Designing a nanobody against ferrous iron transport protein A

The target is bacterial ferrous iron transport protein A: MVERIPLTDMKTGETGKVVEILAGRGVHNRLRALGLRDGVKVTKVSAAFARGPVVLQVYGAQTALGFGISHKIIVDVKR

The starting nanobody, numbered sequentially along its chain: QVQLVESGGGSVQAGGSLRLSCAASGKTSNILQMGWFRQAPGKEREGVAALLIRFGITYYADSVKGRFTVSLDNAKNTVYLQMNSLKPEDTALYYCAAESVWRDSSGKIQGELYWGQGTQVTVSA

A model of the two together, with the target as the first chain:
Amino acid sequence: MVERIPLTDMKTGETGKVVEILAGRGVHNRLRALGLRDGVKVTKVSAAFARGPVVLQVYGAQTALGFGISHKIIVDVKR
Amino acid sequence: QVQLVESGGGSVQAGGSLRLSCAASGKTSNILQMGWFRQAPGKEREGVAALLIRFGITYYADSVKGRFTVSLDNAKNTVYLQMNSLKPEDTALYYCAAESVWRDSSGKIQGELYWGQGTQVTVSA
Repeated sequence: MVERIPLTDMKTGETGKVVEILAGRGVHNRLRALGLRDGVKVTKVSAAFARGPVVLQVYGAQTALGFGISHKIIVDVKR
Repeated sequence: QVQLVESGGGSVQAGGSLRLSCAASGKTSNILQMGWFRQAPGKEREGVAALLIRFGITYYADSVKGRFTVSLDNAKNTVYLQMNSLKPEDTALYYCAAESVWRDSSGKIQGELYWGQGTQVTVSA
């Protein structure tokens, strides 16, 4: 079963496919520079402490994104 | 497994300072972040401050920015919360938390949260 959820709702270790980024062009361009765009696989590495930064893995590299941007990234997860 | 032992709580008058300590022991090499939560009676538990160890990033709740500082002593595996300019609304039970993250033998990312017992902080007017 495939569920469509915000990235911030992914569980630790879960991999999803980016399907939408609910942000303007500037945020889109910054995320593309990190390898985050429609169709890209992303793995959730950390459970966020409250509303702190989220740690992700994209193409084998780990990066931290603020909660504000992360909850606007929509992914499909197979559950 | 990780064990967390908090200390440093107590009572202080408004405007005062306290320093909380949280010593981590056990399998500490996989700890990705450590930090502090608090819960006052009748309120929701909230994150206070945390340190993403591998990234060198600290973050703070808005209500404590400029007053609280989280820091780590790697040699002692101990995280600290320096609390300055304390206010009565800072009164709460303060918990240390740690998140360990690792890859298992099949390459999957696994995670576990560990909690301390809590230490009471009381700030009188």

Every binding verdict here rests on predicted structures, so both the contacts and the outcomes are computed rather than measured.

1. Is Q33E an upgrade? The binder's Gln33, in CDR1, hydrogen-bonds to the backbone of target Ala47 and rests against target Phe49. Prediction: No, a large downgrade. The model cannot place this design on the target with confidence. Glutamate has nearly the same shape but lacks the amide donor, so it probably forfeits the backbone bond and brings an unwelcome charge.

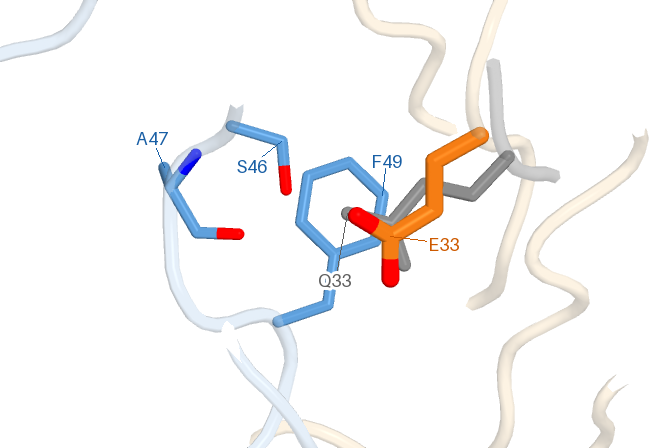
Q33E beside target Ser46, Ala47 and Phe49, with the old side chain gray, the new one orange and the target's residues blue. These views use one predicted model apiece and draw its polar contacts as dashes; only those that persist from model to model count as bonds in the text.

2. How would Y59T change the binder's engagement with the target? Tyr59, in CDR2, lies against target Phe49, Gly52 and Pro53. Prediction: It strengthens engagement, and this design becomes the parent sequence. Thr59 keeps Gly52 and Pro53, though both it and binder Glu99 let go of Phe49. Binder Ile57 now reaches Pro53, suggesting that a smaller side chain lets CDR2 settle more comfortably.

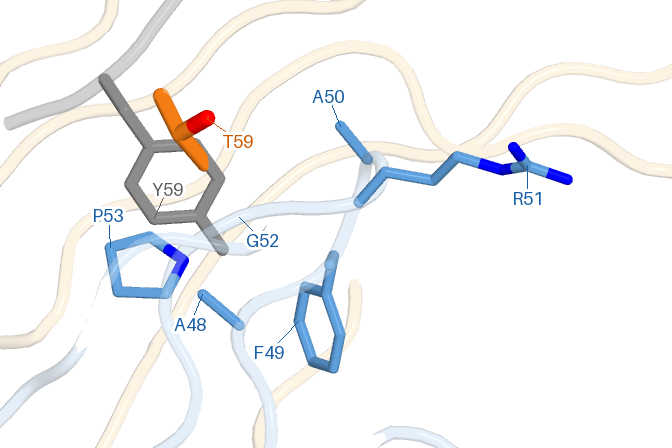
Y59T beside the target stretch from Ala48 to Pro53.

3. Should E99L be considered a downgrade from the parent sequence? Glu99, in CDR3, hydrogen-bonds to target Ser46. Prediction: Yes, a severe downgrade. No reliable binding mode emerges. Leucine offers neither a charge nor a hydrogen-bond acceptor, which likely makes it a poor partner for the serine hydroxyl.

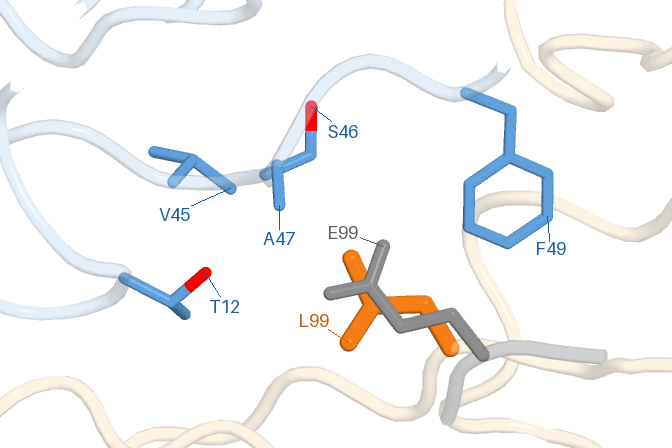
E99L near target Thr12, Ser46 and Phe49.

4. Say we engineer F55W into the binder: gain, loss or no real change? Phe55, in CDR2, covers target Val55, Thr63 and Ala64. Prediction: No real change, so the parent sequence stays. Tryptophan keeps those contacts and adds target Gln62, while binder Leu32 leaves target Ser46. These target strands seem to accept either aromatic ring.

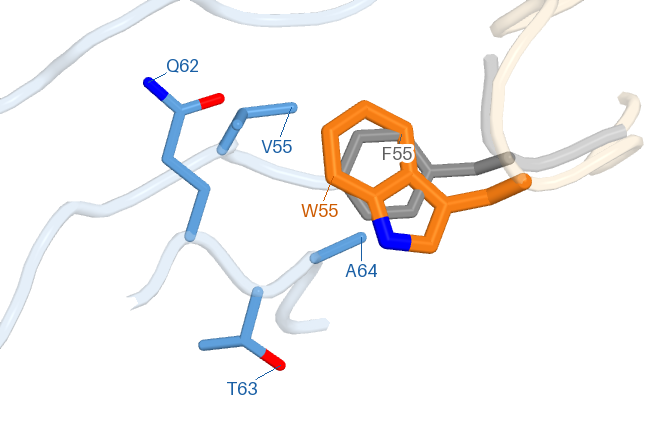
F55W with target Val55, Gln62, Thr63 and Ala64.

5. Would T59Y/E99Y/L113W mature affinity? Thr59 touches target Gly52 and Pro53, Glu99 bonds to target Ser46, and Leu113 in CDR3 leans on target Phe49. Prediction: No, modelled affinity erodes. Tyr59 regains Phe49, Tyr99 trades the serine bond for contact with target Thr12, and Trp113 finds no lasting partner. Binder Gln33 and Leu52 also lose target Ala48, and Gln33 loses a bond to the Phe49 backbone. The added rings may crowd the interface, but none can be blamed alone.

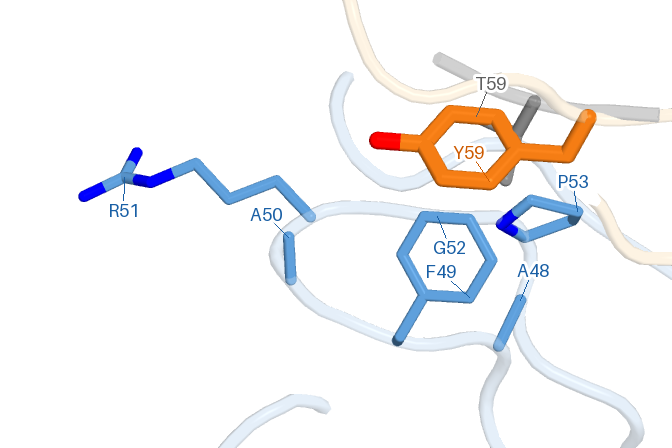
T59Y beside target residues Ala48 through Pro53.

6. Is A98P an upgrade? Ala98, near the start of CDR3, only grazes target Phe49. Prediction: No, a steep downgrade. The complex can no longer be modelled with confidence. So faint a contact hardly explains that, but proline restricts the backbone and removes its amide hydrogen, which could distort the loop carrying binder Glu99.

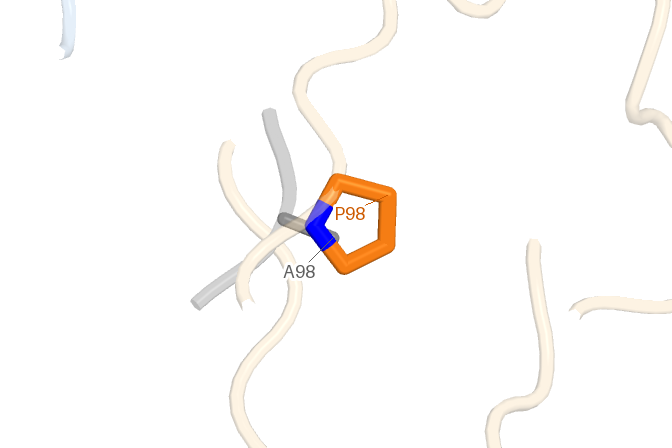
A98P, with no target residue close enough to be drawn.

7. How would L52I/V101L/R103E change engagement? Leu52, in CDR2, sits against target Ala48, Pro53 and Val55. In CDR3, Val101 brushes target Val45 and Ser46, and Arg103 hydrogen-bonds to target Gln57. Prediction: It weakens engagement greatly. Ile52 misses Pro53, Leu101 merely skims Val45, and Glu103 has no stable contact. Elsewhere, binder Thr59 and Glu99 gain target Ala50 and Phe49 respectively, while binder Ile109 loses target Gly13. The altered branching at 52 and the charge reversal at 103 are both plausible causes.

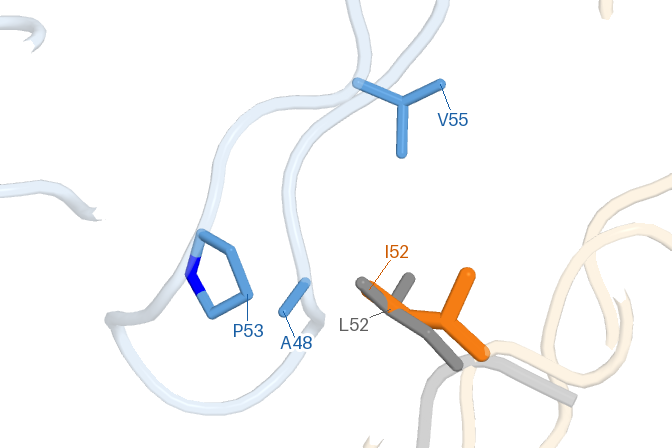
L52I with target Ala48, Pro53 and Val55.

8. Should F55W/R103H/G111R be considered a downgrade? Phe55 covers target Val55, Thr63 and Ala64, Arg103 bonds to target Gln57, and Gly111 in CDR3 scarcely reaches target Thr12. Prediction: No, an upgrade, and all three replacements enter the parent sequence. Trp55 adds target Gln62, His103 keeps the Gln57 bond, and Arg111 lies against Thr12. Binder Leu32 shifts from target Ser46 to Val55, and binder Glu99 and Val101 gain target Phe49 and Val45 respectively. Binder Leu52 loses Val55, and binder Ile109 loses target Gly13. Since F55W alone is neutral, the benefit probably involves the compact histidine, the arginine's reach or the combination.

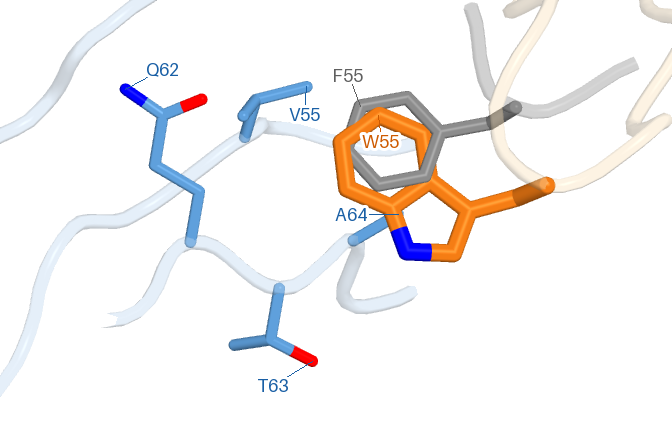
F55W facing target Val55 and Gln62 through Ala64.

9. Say we introduce L113I: gain, loss or no real change? The binder's Leu113 rests on target Phe49. Prediction: No real change, and leucine stays. Isoleucine only brushes the ring, which suggests that this hydrophobic contact contributes little.

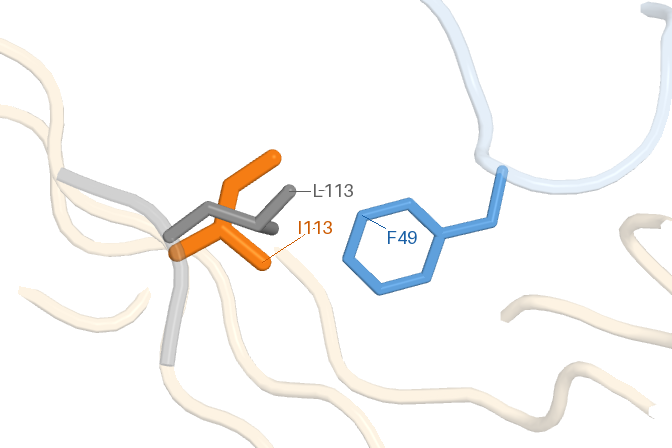
L113I beside target Phe49.

10. Would M34I count as affinity maturation? Met34, in CDR1, makes glancing contact with target Phe49. Prediction: No, expected affinity stays flat, and methionine is kept. Isoleucine is just as marginal a partner for Phe49, and binder Ile109 loses a contact with target Val45 at no apparent cost.

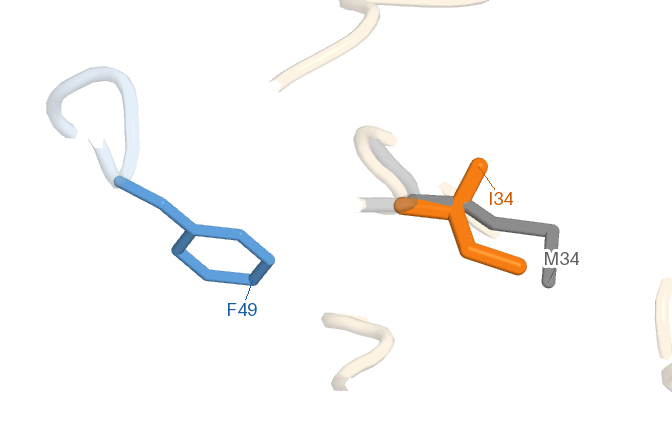
M34I near target Phe49.

11. Is G35M an upgrade? Gly35, at the end of CDR1, lies just within reach of target Phe49. Prediction: Yes, an upgrade, and it joins the parent sequence. Met35 itself has no persistent target contact. Instead, binder Leu52 regains target Val55 and binder Thr59 meets target Ala48 and Phe49, while binder Gln33 gives up its Phe49 packing and its backbone bonds to target Ala47 and Phe49. The effect looks indirect: methionine may fill space in the nanobody and reshape its binding face.

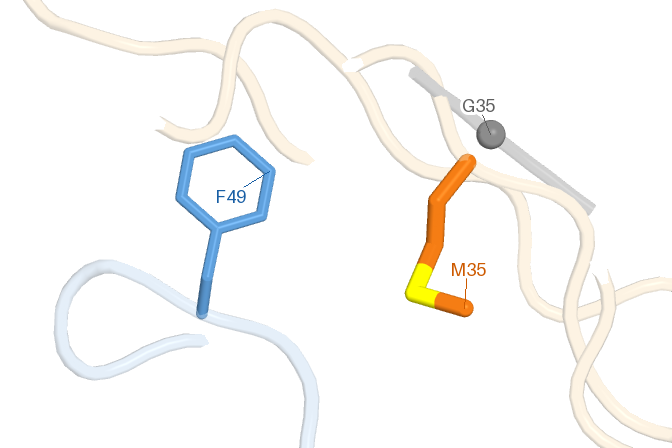
G35M near target Phe49.

12. How would T59Y/E99Q/L113I affect engagement? Thr59 now touches target Ala48 and Phe49, Glu99 bonds to target Ser46, and Leu113 no longer has a regular partner. Prediction: It weakens engagement sharply. Tyr59 spreads over target Phe49, Gly52 and Pro53, and binder Ile57 loses Pro53. Gln99 keeps the serine bond, and Ile113 stays unengaged. Bulk at 59 or lost charge at 99 could be responsible, but this design cannot separate them.

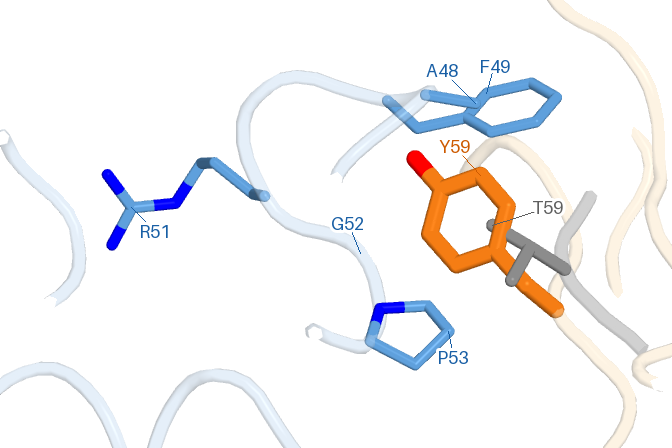
T59Y with target Ala48, Phe49, Gly52 and Pro53.

13. Should E99Q alone be considered a downgrade? The binder's Glu99 hydrogen-bonds to target Ser46. Prediction: Yes, a large downgrade. Gln99 still makes that bond, and binder Arg111 gains one to the backbone of target Thr12, but binder His103 loses its bond to target Gln57. A hydrogen bond at 99 is apparently not enough. Together with E99L, this suggests that the charged carboxylate itself matters.

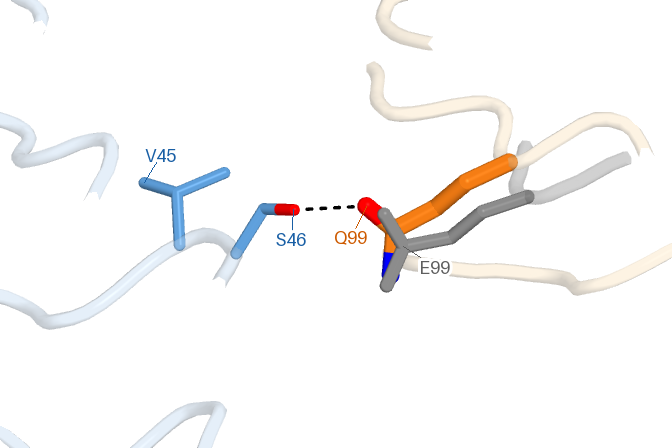
E99Q beside target Val45 and Ser46.

14. Say we make L113I in the current parent sequence: gain, loss or no real change? Here Leu113 has no consistent contact with the target. Prediction: No real change, so leucine remains. Isoleucine finds no partner either, implying that this replacement is a bystander in design 12.

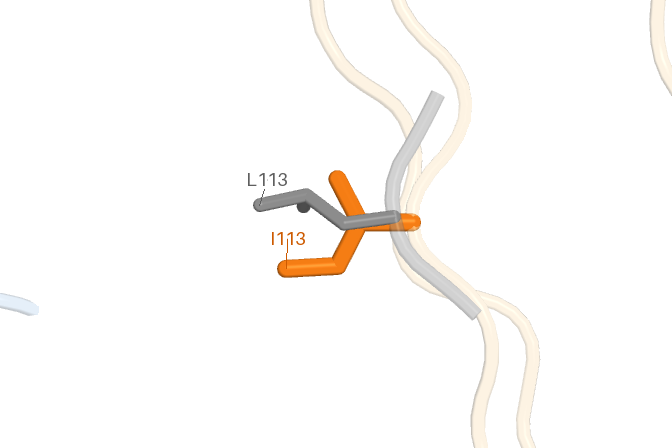
L113I, with no target residue near enough to appear.

15. Would R54D mature affinity? Arg54, in CDR2, hydrogen-bonds to target Gln62. Prediction: No, computed affinity drops. Asp54 makes no lasting contact, probably because it is too short to reach the glutamine and cannot donate a hydrogen bond as arginine does.

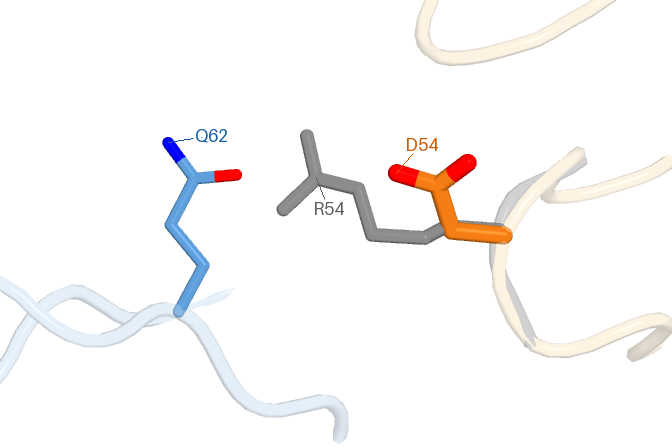
R54D beside target Gln62.

16. Is T59L an upgrade? The binder's Thr59 sits against target Ala48 and Phe49. Prediction: No, a downgrade. Leucine keeps both and adds target Gly52, but binder Leu52 loses target Val55 and binder Ile57 loses target Pro53. As with tyrosine, a larger side chain here seems to make its contacts at its neighbors' expense.

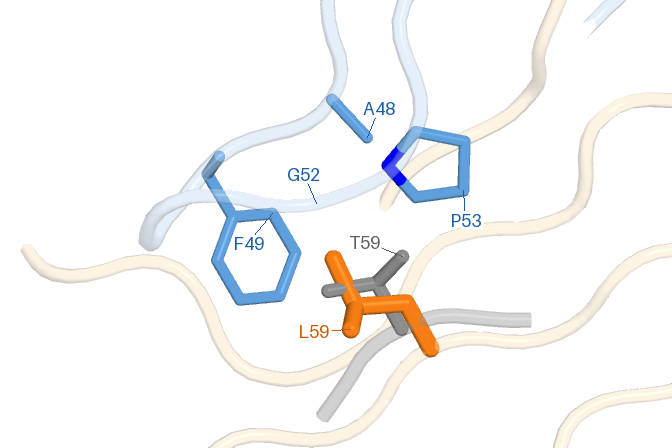
T59L with target Ala48, Phe49, Gly52 and Pro53.

17. How would L52R change engagement? The binder's Leu52 nestles against target Pro53 and Val55. Prediction: It weakens engagement drastically. The model finds no convincing placement for this design, likely because a long, charged side chain fits poorly against that nonpolar patch.

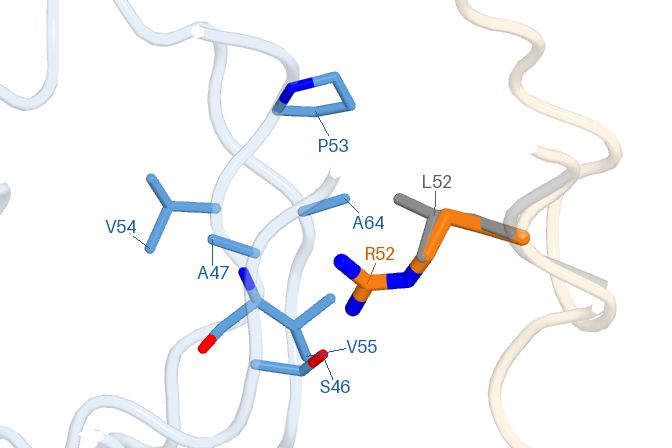
L52R laid onto the parent sequence's pose, near target Ser46, Pro53, Val55 and Ala64.

The best overall is design 11, carrying G35M/F55W/Y59T/R103H/G111R. Its interface is modelled with confidence, and it is predicted to bind far better than the starting nanobody.

Its sequence: QVQLVESGGGSVQAGGSLRLSCAASGKTSNILQMMWFRQAPGKEREGVAALLIRWGITTYADSVKGRFTVSLDNAKNTVYLQMNSLKPEDTALYYCAAESVWHDSSGKIQRELYWGQGTQVTVSA

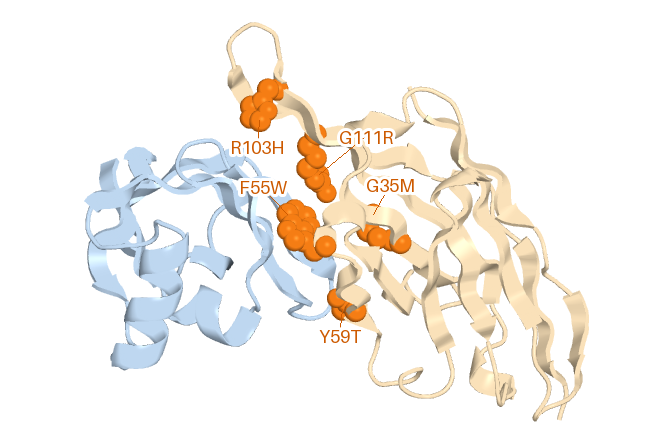
The final complex, with the target pale blue, the binder pale orange and the side chains that differ from the start as orange spheres.

Against this target, the predictions favor a largely nonpolar CDR2 surface: Leu52 and Ile57 on target Pro53, and an aromatic residue at binder position 55 over target Val55, Thr63 and Ala64. Beside target Ala48 and Phe49, a small threonine at binder position 59 does better than tyrosine or leucine. Methionine at binder position 35 appears to help indirectly.

They also favor specific polar partners: binder Glu99 and Gln33 for target Ser46, and binder Arg54 for target Gln62. Binder His103 on target Gln57 and binder Arg111 on target Thr12 are supported only as part of a combination. Isoleucine is tolerated at binder positions 34 and 113 but adds nothing. The binder replacements predicted to do harm, and so the ones to avoid, are an acid at 33 or 54, arginine at 52, bulk at 59, proline at 98 and loss of the carboxylate at 99.